# Nanobody substitutions against a Duganella DUF2384 domain-containing protein

Target sequence: MCNDEDYRAARERTIKKMLNMCEWLTHDALVERIGQPWAEEAIVQWETEQRIFSIPSEDGKLYPRFQFDETMKPVLVIKDILALLAKDDSIAIAAWFIFKNGWIEKIVDGKIVSVAPMHALEDREAVLAAARNERGTHFA

Starting nanobody, numbered sequentially along the chain: QVQLQESGGGLVQPGGSLRLSCAASGSISSSYDLGWYRQPPGKQREWVATINYEDSPYYADSVKGRFAISRDNAKNTVYLQMNDLKPEDTAVYYCNAWLGTKSSWGQGTQVTVSS

In silico complex, binder last:
């Protein structure tokens, strides 16, 4: 038998950390931010089509802000990333975007630094390459 | 700012059909959300239908299954096909174009559904 209480506690600690690492929107906040009468139906459709994702919380779904552009439309590359990751666990999906994983590097002030995928979404080729590497984690 | 002009309104019996057109000045890029609103007599303007920047259509519950929105970007035109019209659909219908920050509105076309 595995230690379910330790796994549950570690998972909850990870979720709390992620909630502090970027902006998250409740469903109602997302609807309000879009500000259009079709917003609620569009959000359902976008999730169904895997163009965006959410994580569960006690009060409903939470949506990371980084998957929307400045006009609150889904960032196009998110769909392709989600398809490549092919994960069933929304917490694992969020963790992939939010934590540094070593596949994406930038030069900042002359130094090479690792960046989390959520900060590199404008570099379509880099984030897709990183997603492909995650998918093939158990081979080389 | 896009200028919009509606046409196709008129008097129709219950159960009838009308097709509204909205011609835009200049090019309606694929970035626009295009829609129809209506103002029934003595009521506030209410949303009817939108076709968003990805050509996904959305409808108010009161018109689902009866109305169909479409766009033709080559003709700078958005359409509203209205079927199975009811007296409650009587209103001035307005075309709307939205590009993230501000709406452009047409002047409206009257639809009257009456025996």
């Amino acid at each position: 038998m595995c230690n379910d209480e330790d796994y549950r506690a570690a998972r909850e600690r990870t979720i709390k950390k992620m909630l502090n690492m970027c902006e998250w929107l409740t469903h109602d906040a997302l609807v309000e931010r879009i500000g259009q009468p079709w917003a609620e139906e569009a959000i359902v459709q976008w999730e169904t089509e895997q163009r965006i994702f959410s994580i569960p919380s006690e009060d409903g779904k939470l949506y990371p802000r980084f998957q929307f552009d400045e006009t609150m439309k889904p960032v196009l590359v998110i769909k392709d990333i989600l398809a490549l990751l092919a994960k069933d666990d929304s917490i694992a999906i969020a963790a992939w975007f939010i934590f540094k994983n070593g596949w994406i590097e930038k030069i900042v002030d002359g130094k090479i630094v690792s960046v989390a995928p959520m900060h590199a979404l404008e570099d379509r080729e880099a984030v897709l390459a990183a997603a492909r590497n995650e998918r093939g984690t158990h081979f080389a | 700012q896009v200028q919009l002009q509606e046409s196709g309104g008129g008097l129709v019996q219950p159960g009838g059909s009308l097709r509204l057109s909205c011609a835009a000045s200049g090019s309606i890029s694929s970035s626009y959300d295009l829609g129809w609103y209506r103002q029934p007599p003595g009521k506030q303007r209410e949303w009817v239908a939108t076709i968003n920047y990805e050509d996904s259509p959305y409808y108010a519950d009161s018109v689902k299954g009866r109305f169909a929105i479409s766009r033709d970007n080559a003709k700078n035109t958005v359409y509203l096909q209205m079927n199975d019209l009811k007296p409650e659909d009587t209103a001035v219908y307005y075309c709307n174009a939205w590009l993230g920050t501000k709406s452009s509105w047409g002047q409206g076309t009257q639809v009257t559904v009456s025996s």

All structures and effects on binding here are computed predictions, not measurements.

## CDR1 and CDR2 near the target's Trp38

The first step puts arginine in place of the binder's Thr50, glycine in place of Ser56 and histidine in place of Tyr59. Relative to the starting design, this variant is predicted to bind far worse. In the parent, Thr50 rests against the target's Trp38, while Ser56 and Tyr59 only graze its Gln45 and Glu41, respectively. The variant has no reliable placement, and the substitutions cannot be judged separately.

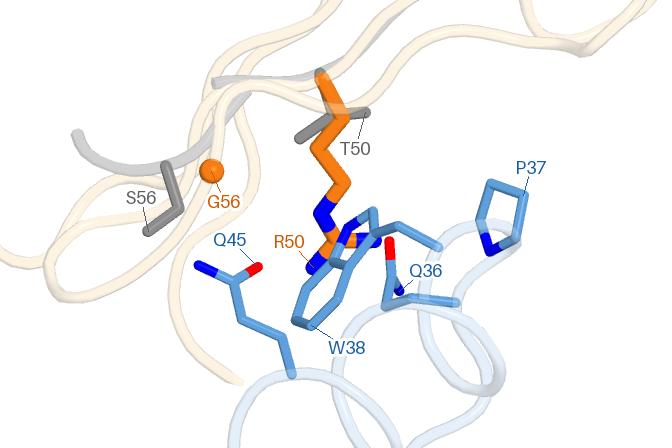
Arg50 and Gly56 laid onto the parent's pose near target Trp38 and Gln45, with old side chains gray, new ones orange and target residues blue. These views use one predicted model apiece and draw its polar contacts as dashes; only those that persist from model to model count as bonds in the text.

Back on the starting design, the next variant has asparagine in place of Asp33, serine in place of Thr50 and glycine in place of Ser56. It is predicted to be much the weaker binder. The parent's Asp33 brushes the target's Trp38, which Thr50 also contacts, but the variant's position is too uncertain to show what changes. The starting design remains the parent sequence.

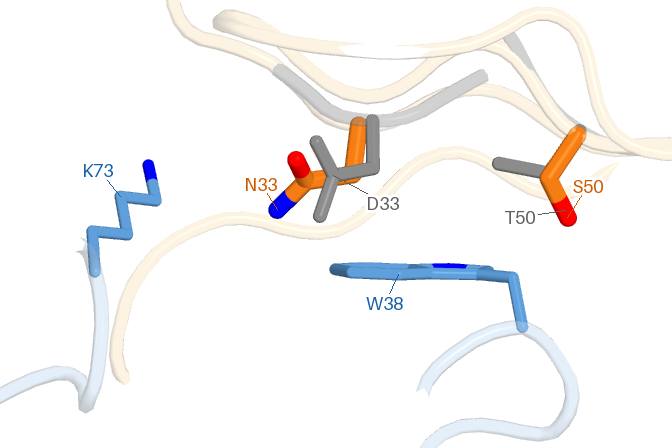
Asn33 and Ser50 laid onto the parent's pose, with target Trp38 and Lys73.

## CDR3 and the target's Gln36

With histidine in place of the binder's Trp98, predicted affinity improves. Tryptophan only leans on the target's Gln36, whereas histidine keeps that contact and adds a hydrogen bond. The binder's Asp33 and Asn52 also settle against the target's Trp38. A smaller, polar ring seems to suit the glutamine amide, and this variant becomes the parent sequence.

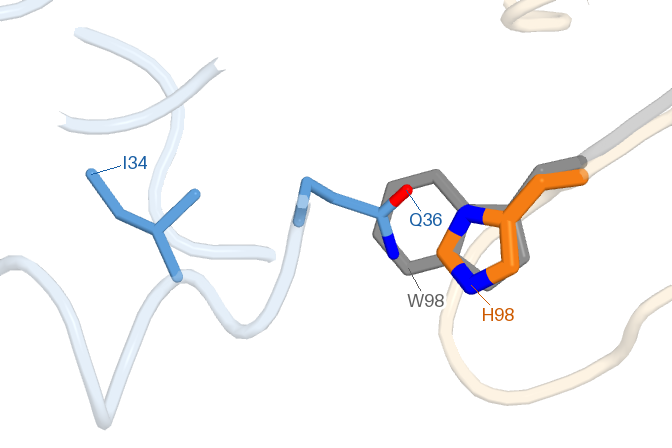
Histidine in place of Trp98, with target Ile34 and Gln36.

Glutamine in place of His98 is set against the new parent, and its predicted binding is inferior. Gln98 hardly reaches the target's Gln36, and a new hydrogen bond from the binder's Ser56 to the target's Gln45 does not make up the loss. Polarity alone seems insufficient, perhaps because histidine's rigid ring positions its bonding atoms better. His98 stays.

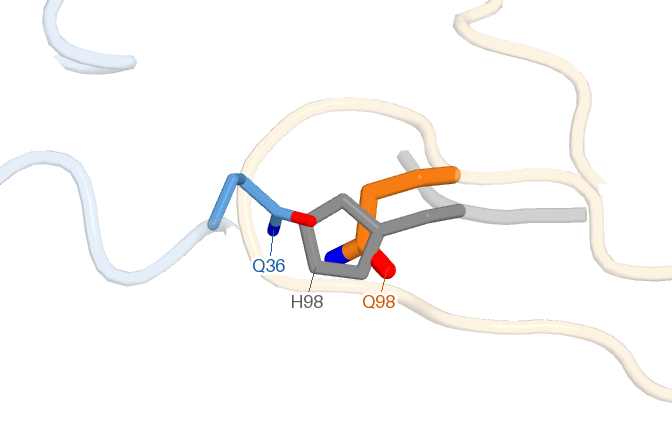
Glutamine in place of His98, with target Gln36.

## The binder's face toward Trp38, Arg51 and Lys73 of the target

For asparagine in place of the binder's Asp33, now on its own, predicted binding is far lower. Aspartate lies against the target's Trp38, while the variant finds no dependable pose. Asparagine has nearly the same shape, which suggests that the negative charge matters. Asp33 is kept.

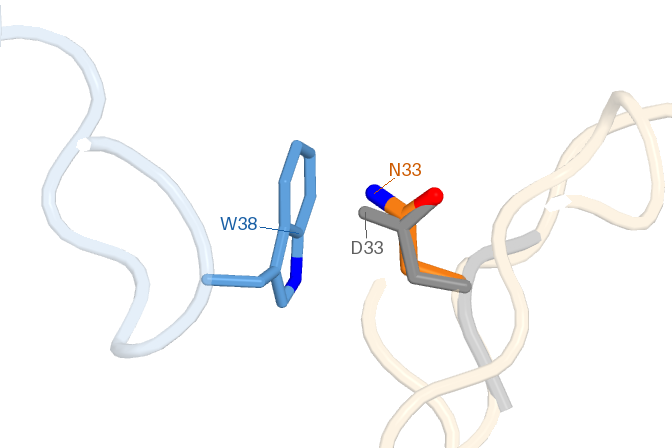
Asn33 laid onto the parent's pose, with target Trp38.

Tryptophan in place of the binder's Tyr53 is a predicted improvement. Tyrosine touches the target's Lys73, while tryptophan spreads across Lys73, Pro74, Trp38 and Trp46. The binder's Asn52 loses its contact with Trp38, but the broader ring appears to cover this largely nonpolar patch better. Trp53 joins His98 in the parent sequence.

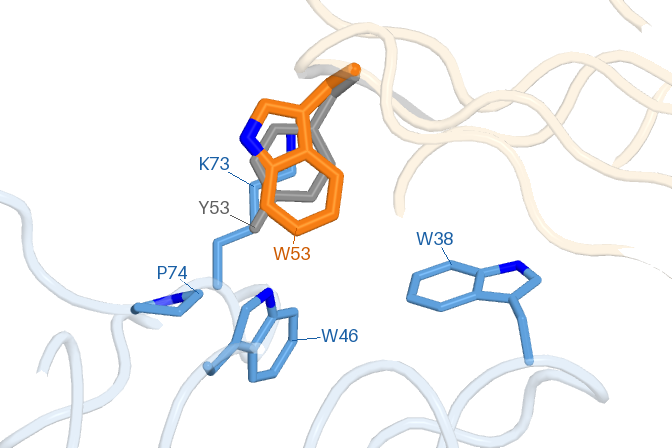
Tryptophan in place of Tyr53, with target Trp38, Trp46, Lys73 and Pro74.

Relative to this parent, arginine in place of Tyr58 is expected to bind far worse. The tyrosine lies along a target helix, covering Trp38, Glu41 and Ala42 and hydrogen bonding to Gln45. Although arginine could in principle pair with Glu41, the variant cannot be placed reliably. A flexible, charged chain is probably a poor replacement for the flat ring, so Tyr58 stays.

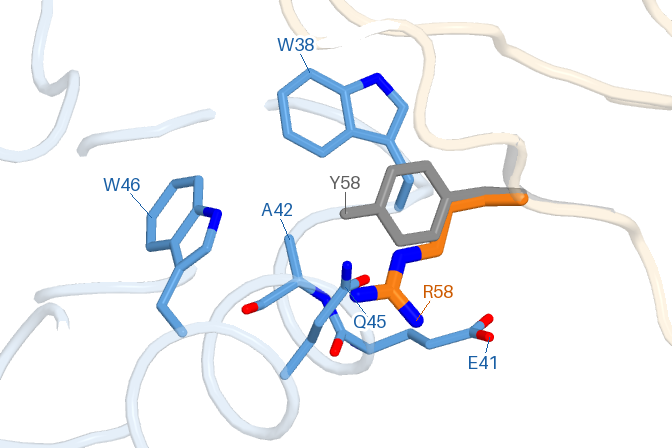
Arg58 laid onto the parent's pose, with target Trp38, Glu41, Ala42 and Gln45.

A variant built with tyrosine in place of the binder's Glu54 is by far the weaker binder in the prediction. Glutamate forms a salt bridge with the target's Arg51, whereas tyrosine merely rests against Arg51 and Leu76. The binder's Trp53 also leaves Trp38, and its Tyr58 trades the hydrogen bond to Gln45 for simple contact. A new salt bridge from binder Asp33 to target Lys73 does not compensate. The lost charge pair is a likely cause, and the substitution is dropped.

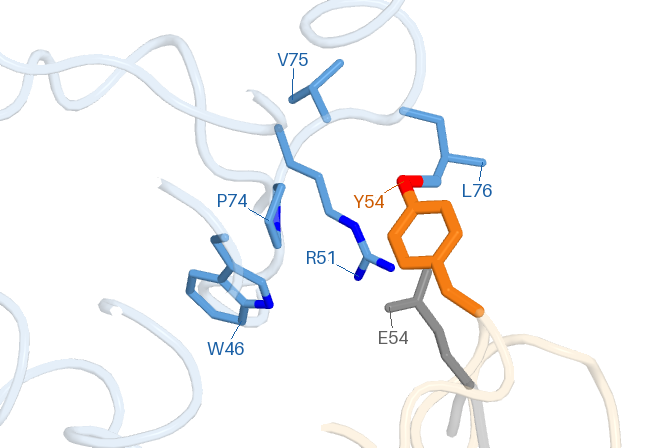
Tyrosine in place of Glu54, with target Arg51 and Leu76.

With aspartate in place of both Thr50 and Tyr58, and leucine in place of His98, predicted affinity declines steeply. The parent uses these residues to meet the target's Trp38 helix and Gln36, and the variant has no settled pose. Added acids near the target's Glu41 and a side chain that cannot hydrogen bond to Gln36 could both hurt, but their shares are unknown. None is carried forward.

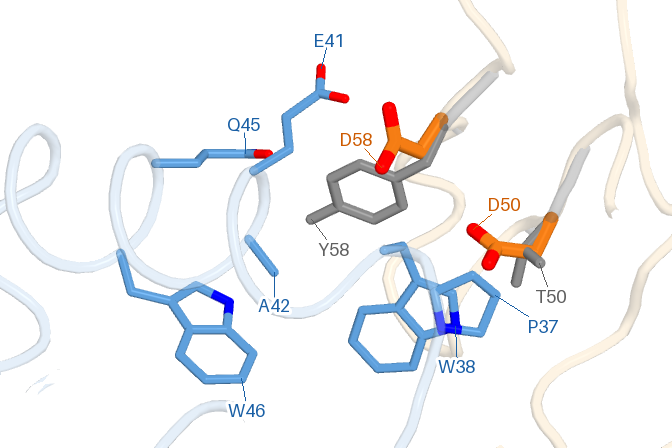
Asp50 and Asp58 laid onto the parent's pose, with target Trp38, Glu41 and Gln45.

Threonine in place of the binder's Asp33 is compared with the same parent, and its modelled binding is far inferior. Aspartate's contact with the target's Trp38 again gives way to an uncertain placement. Threonine is small and polar but, like asparagine, uncharged, which fits a need for the acid.

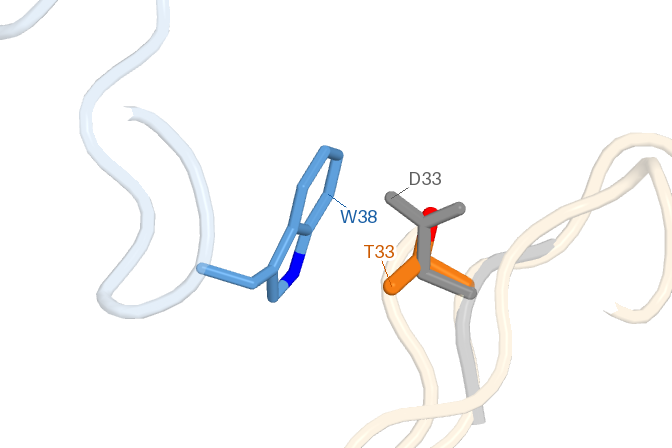
Thr33 laid onto the parent's pose, with target Trp38.

For glutamate in place of Asp33, computed binding is much lower. Glutamate keeps the charge and still touches the target's Trp38, but the binder's Trp53 loses Pro74 and its His98 no longer nestles against Gln36. The extra length may unsettle neighbouring contacts. Together, these variants suggest that the position needs both aspartate's charge and its short reach, so Asp33 stays.

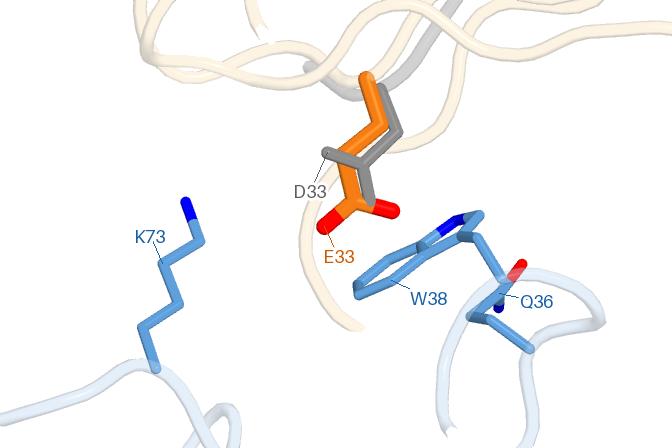
Glutamate in place of Asp33, with target Gln36, Trp38 and Lys73.

## CDR2 along the target's Glu41 and Gln45

Leucine in place of the binder's Tyr58 is a large predicted impairment. Leucine touches the same target residues, without the hydrogen bond to Gln45, but the pose shifts. The binder's Trp53 leaves the target's Trp38 and Trp46, Ser31 loses its backbone hydrogen bond to Lys73, and Asp61 comes near the like-charged Glu41. New contacts from binder Asp33 to Lys73 and binder Tyr37 to Pro37 do not offset this. Hydrophobicity without a ring seems inadequate, and Tyr58 is retained.

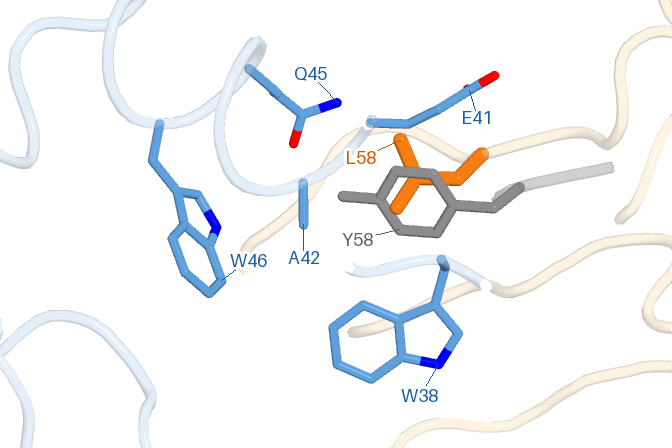
Leucine in place of Tyr58, with target Trp38, Glu41, Ala42 and Gln45.

The next step puts isoleucine in place of Asn52, aspartate in place of Glu54 and phenylalanine in place of Tyr58. Relative to the parent sequence, it is predicted to bind better. Ile52 rests on the target's Trp38, where asparagine had no steady contact, and Asp54 preserves the salt bridge to Arg51. Phe58 covers the same stretch of helix as tyrosine, while the binder's Ser56 now supplies the hydrogen bond to Gln45. No single substitution can take the credit, though the tyrosine hydroxyl appears dispensable in this setting. All three enter the parent sequence.

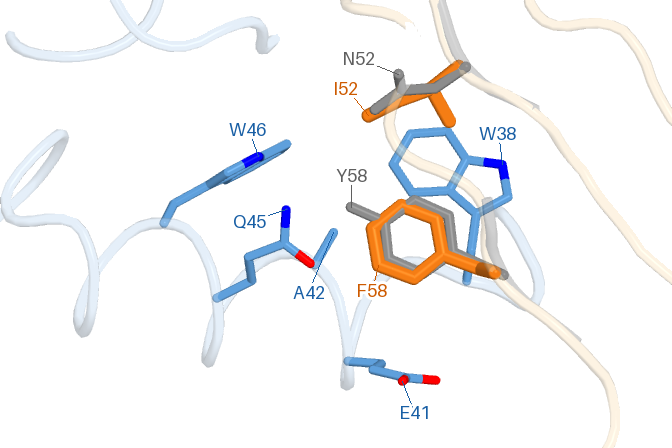
Phenylalanine in place of Tyr58 and isoleucine in place of Asn52, with target Trp38, Glu41, Ala42 and Gln45.

Built on that parent, a variant with glutamine in place of Ser56 is the weaker binder by prediction. The longer side chain hydrogen bonds to the target's Trp46 instead of Gln45. The binder's Ile52 gains contact with Trp46 and Lys73, and its Asp33 pairs with Lys73. However, its Ser31 loses the bond to Lys73, Trp53 leaves Trp38, and His98 loosens against Gln36. Serine's short reach seems to fit the surrounding contacts better, and it stays.

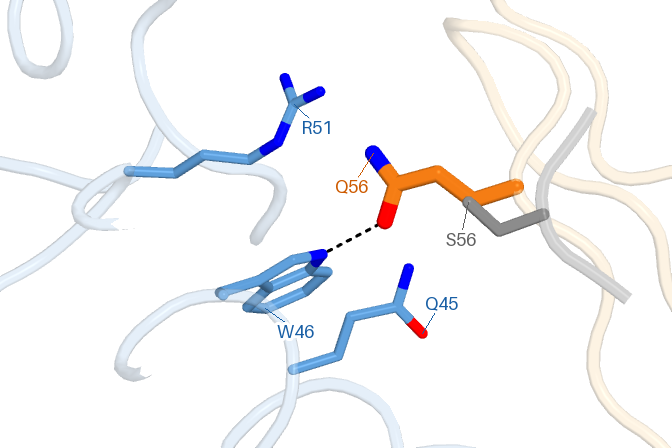
Glutamine in place of Ser56, with target Gln45, Trp46 and Arg51.

## Positions in CDR3 and CDR2

With arginine in place of the binder's Leu99, predicted affinity holds about steady. Neither side chain makes a lasting contact with the target, which probably explains the tolerance. The binder's Ser31 loses its backbone bond to the target's Lys73 without evident cost. The parent keeps Leu99.

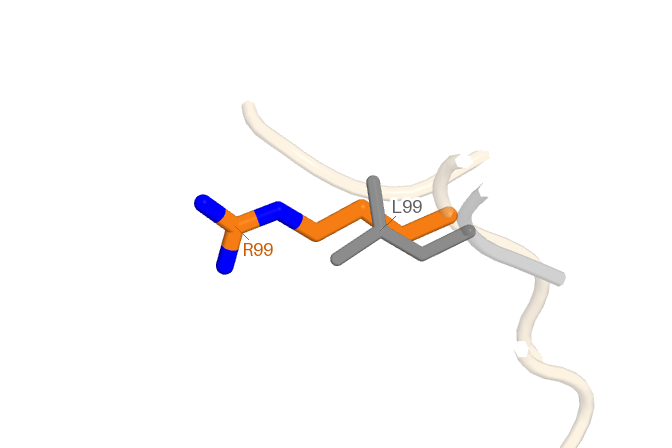
Arginine in place of Leu99, with no target residue close enough to be drawn.

Proline in place of Phe58 is set against the parent, and its predicted binding is far inferior. Phenylalanine covers the target's Trp38, Glu41, Ala42 and Gln45, but the variant adopts a different pose, with Pro58 against the target's Ala10. Proline removes the aromatic surface and constrains the backbone, and either could dislodge the binder. Phe58 stays.

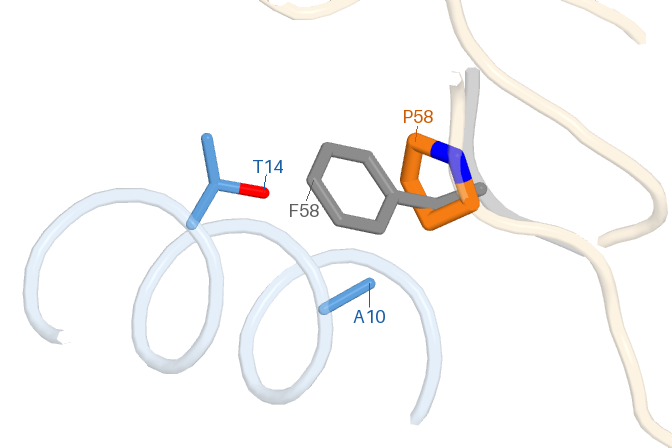
Proline in place of Phe58, with the old binder laid onto the new pose near target Ala10 and Thr14.

## What the predictions favor

The best design carries Ile52, Trp53, Asp54, Phe58 and His98. It is predicted to bind far better than the starting nanobody, with a confidently modelled interface.

Final sequence: QVQLQESGGGLVQPGGSLRLSCAASGSISSSYDLGWYRQPPGKQREWVATIIWDDSPFYADSVKGRFAISRDNAKNTVYLQMNDLKPEDTAVYYCNAHLGTKSSWGQGTQVTVSS

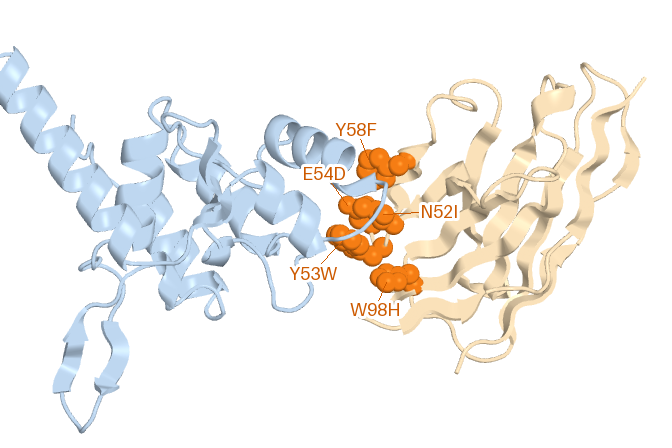
The final complex, with the target pale blue, the binder pale orange and side chains that differ from the start as orange spheres.

The predictions favor a binder that surrounds the target's Trp38, here with Trp47, Thr50, Ile52, Trp53 and Phe58. Position 53 does best with a broad ring that also reaches the target's Trp46, Lys73 and Pro74. Position 58 favors an aromatic ring along the helix, with arginine, leucine and proline all faring much worse.

Around this core, the favored polar contacts are an acid at binder position 54 for the target's Arg51, a small serine at 56 for Gln45 and histidine at 98 for Gln36. The binder's Lys64 pairs with the target's Glu41, and its Ser31 backbone bonds to Lys73, though neither is varied here.

The predictions argue against replacing the binder's Asp33, even with close relatives and even though it is not among the final design's main contacts. They also disfavor removing the charge at 54, lengthening 56 to glutamine, and gaining new contacts at the expense of Trp53's fit against the target's Trp38.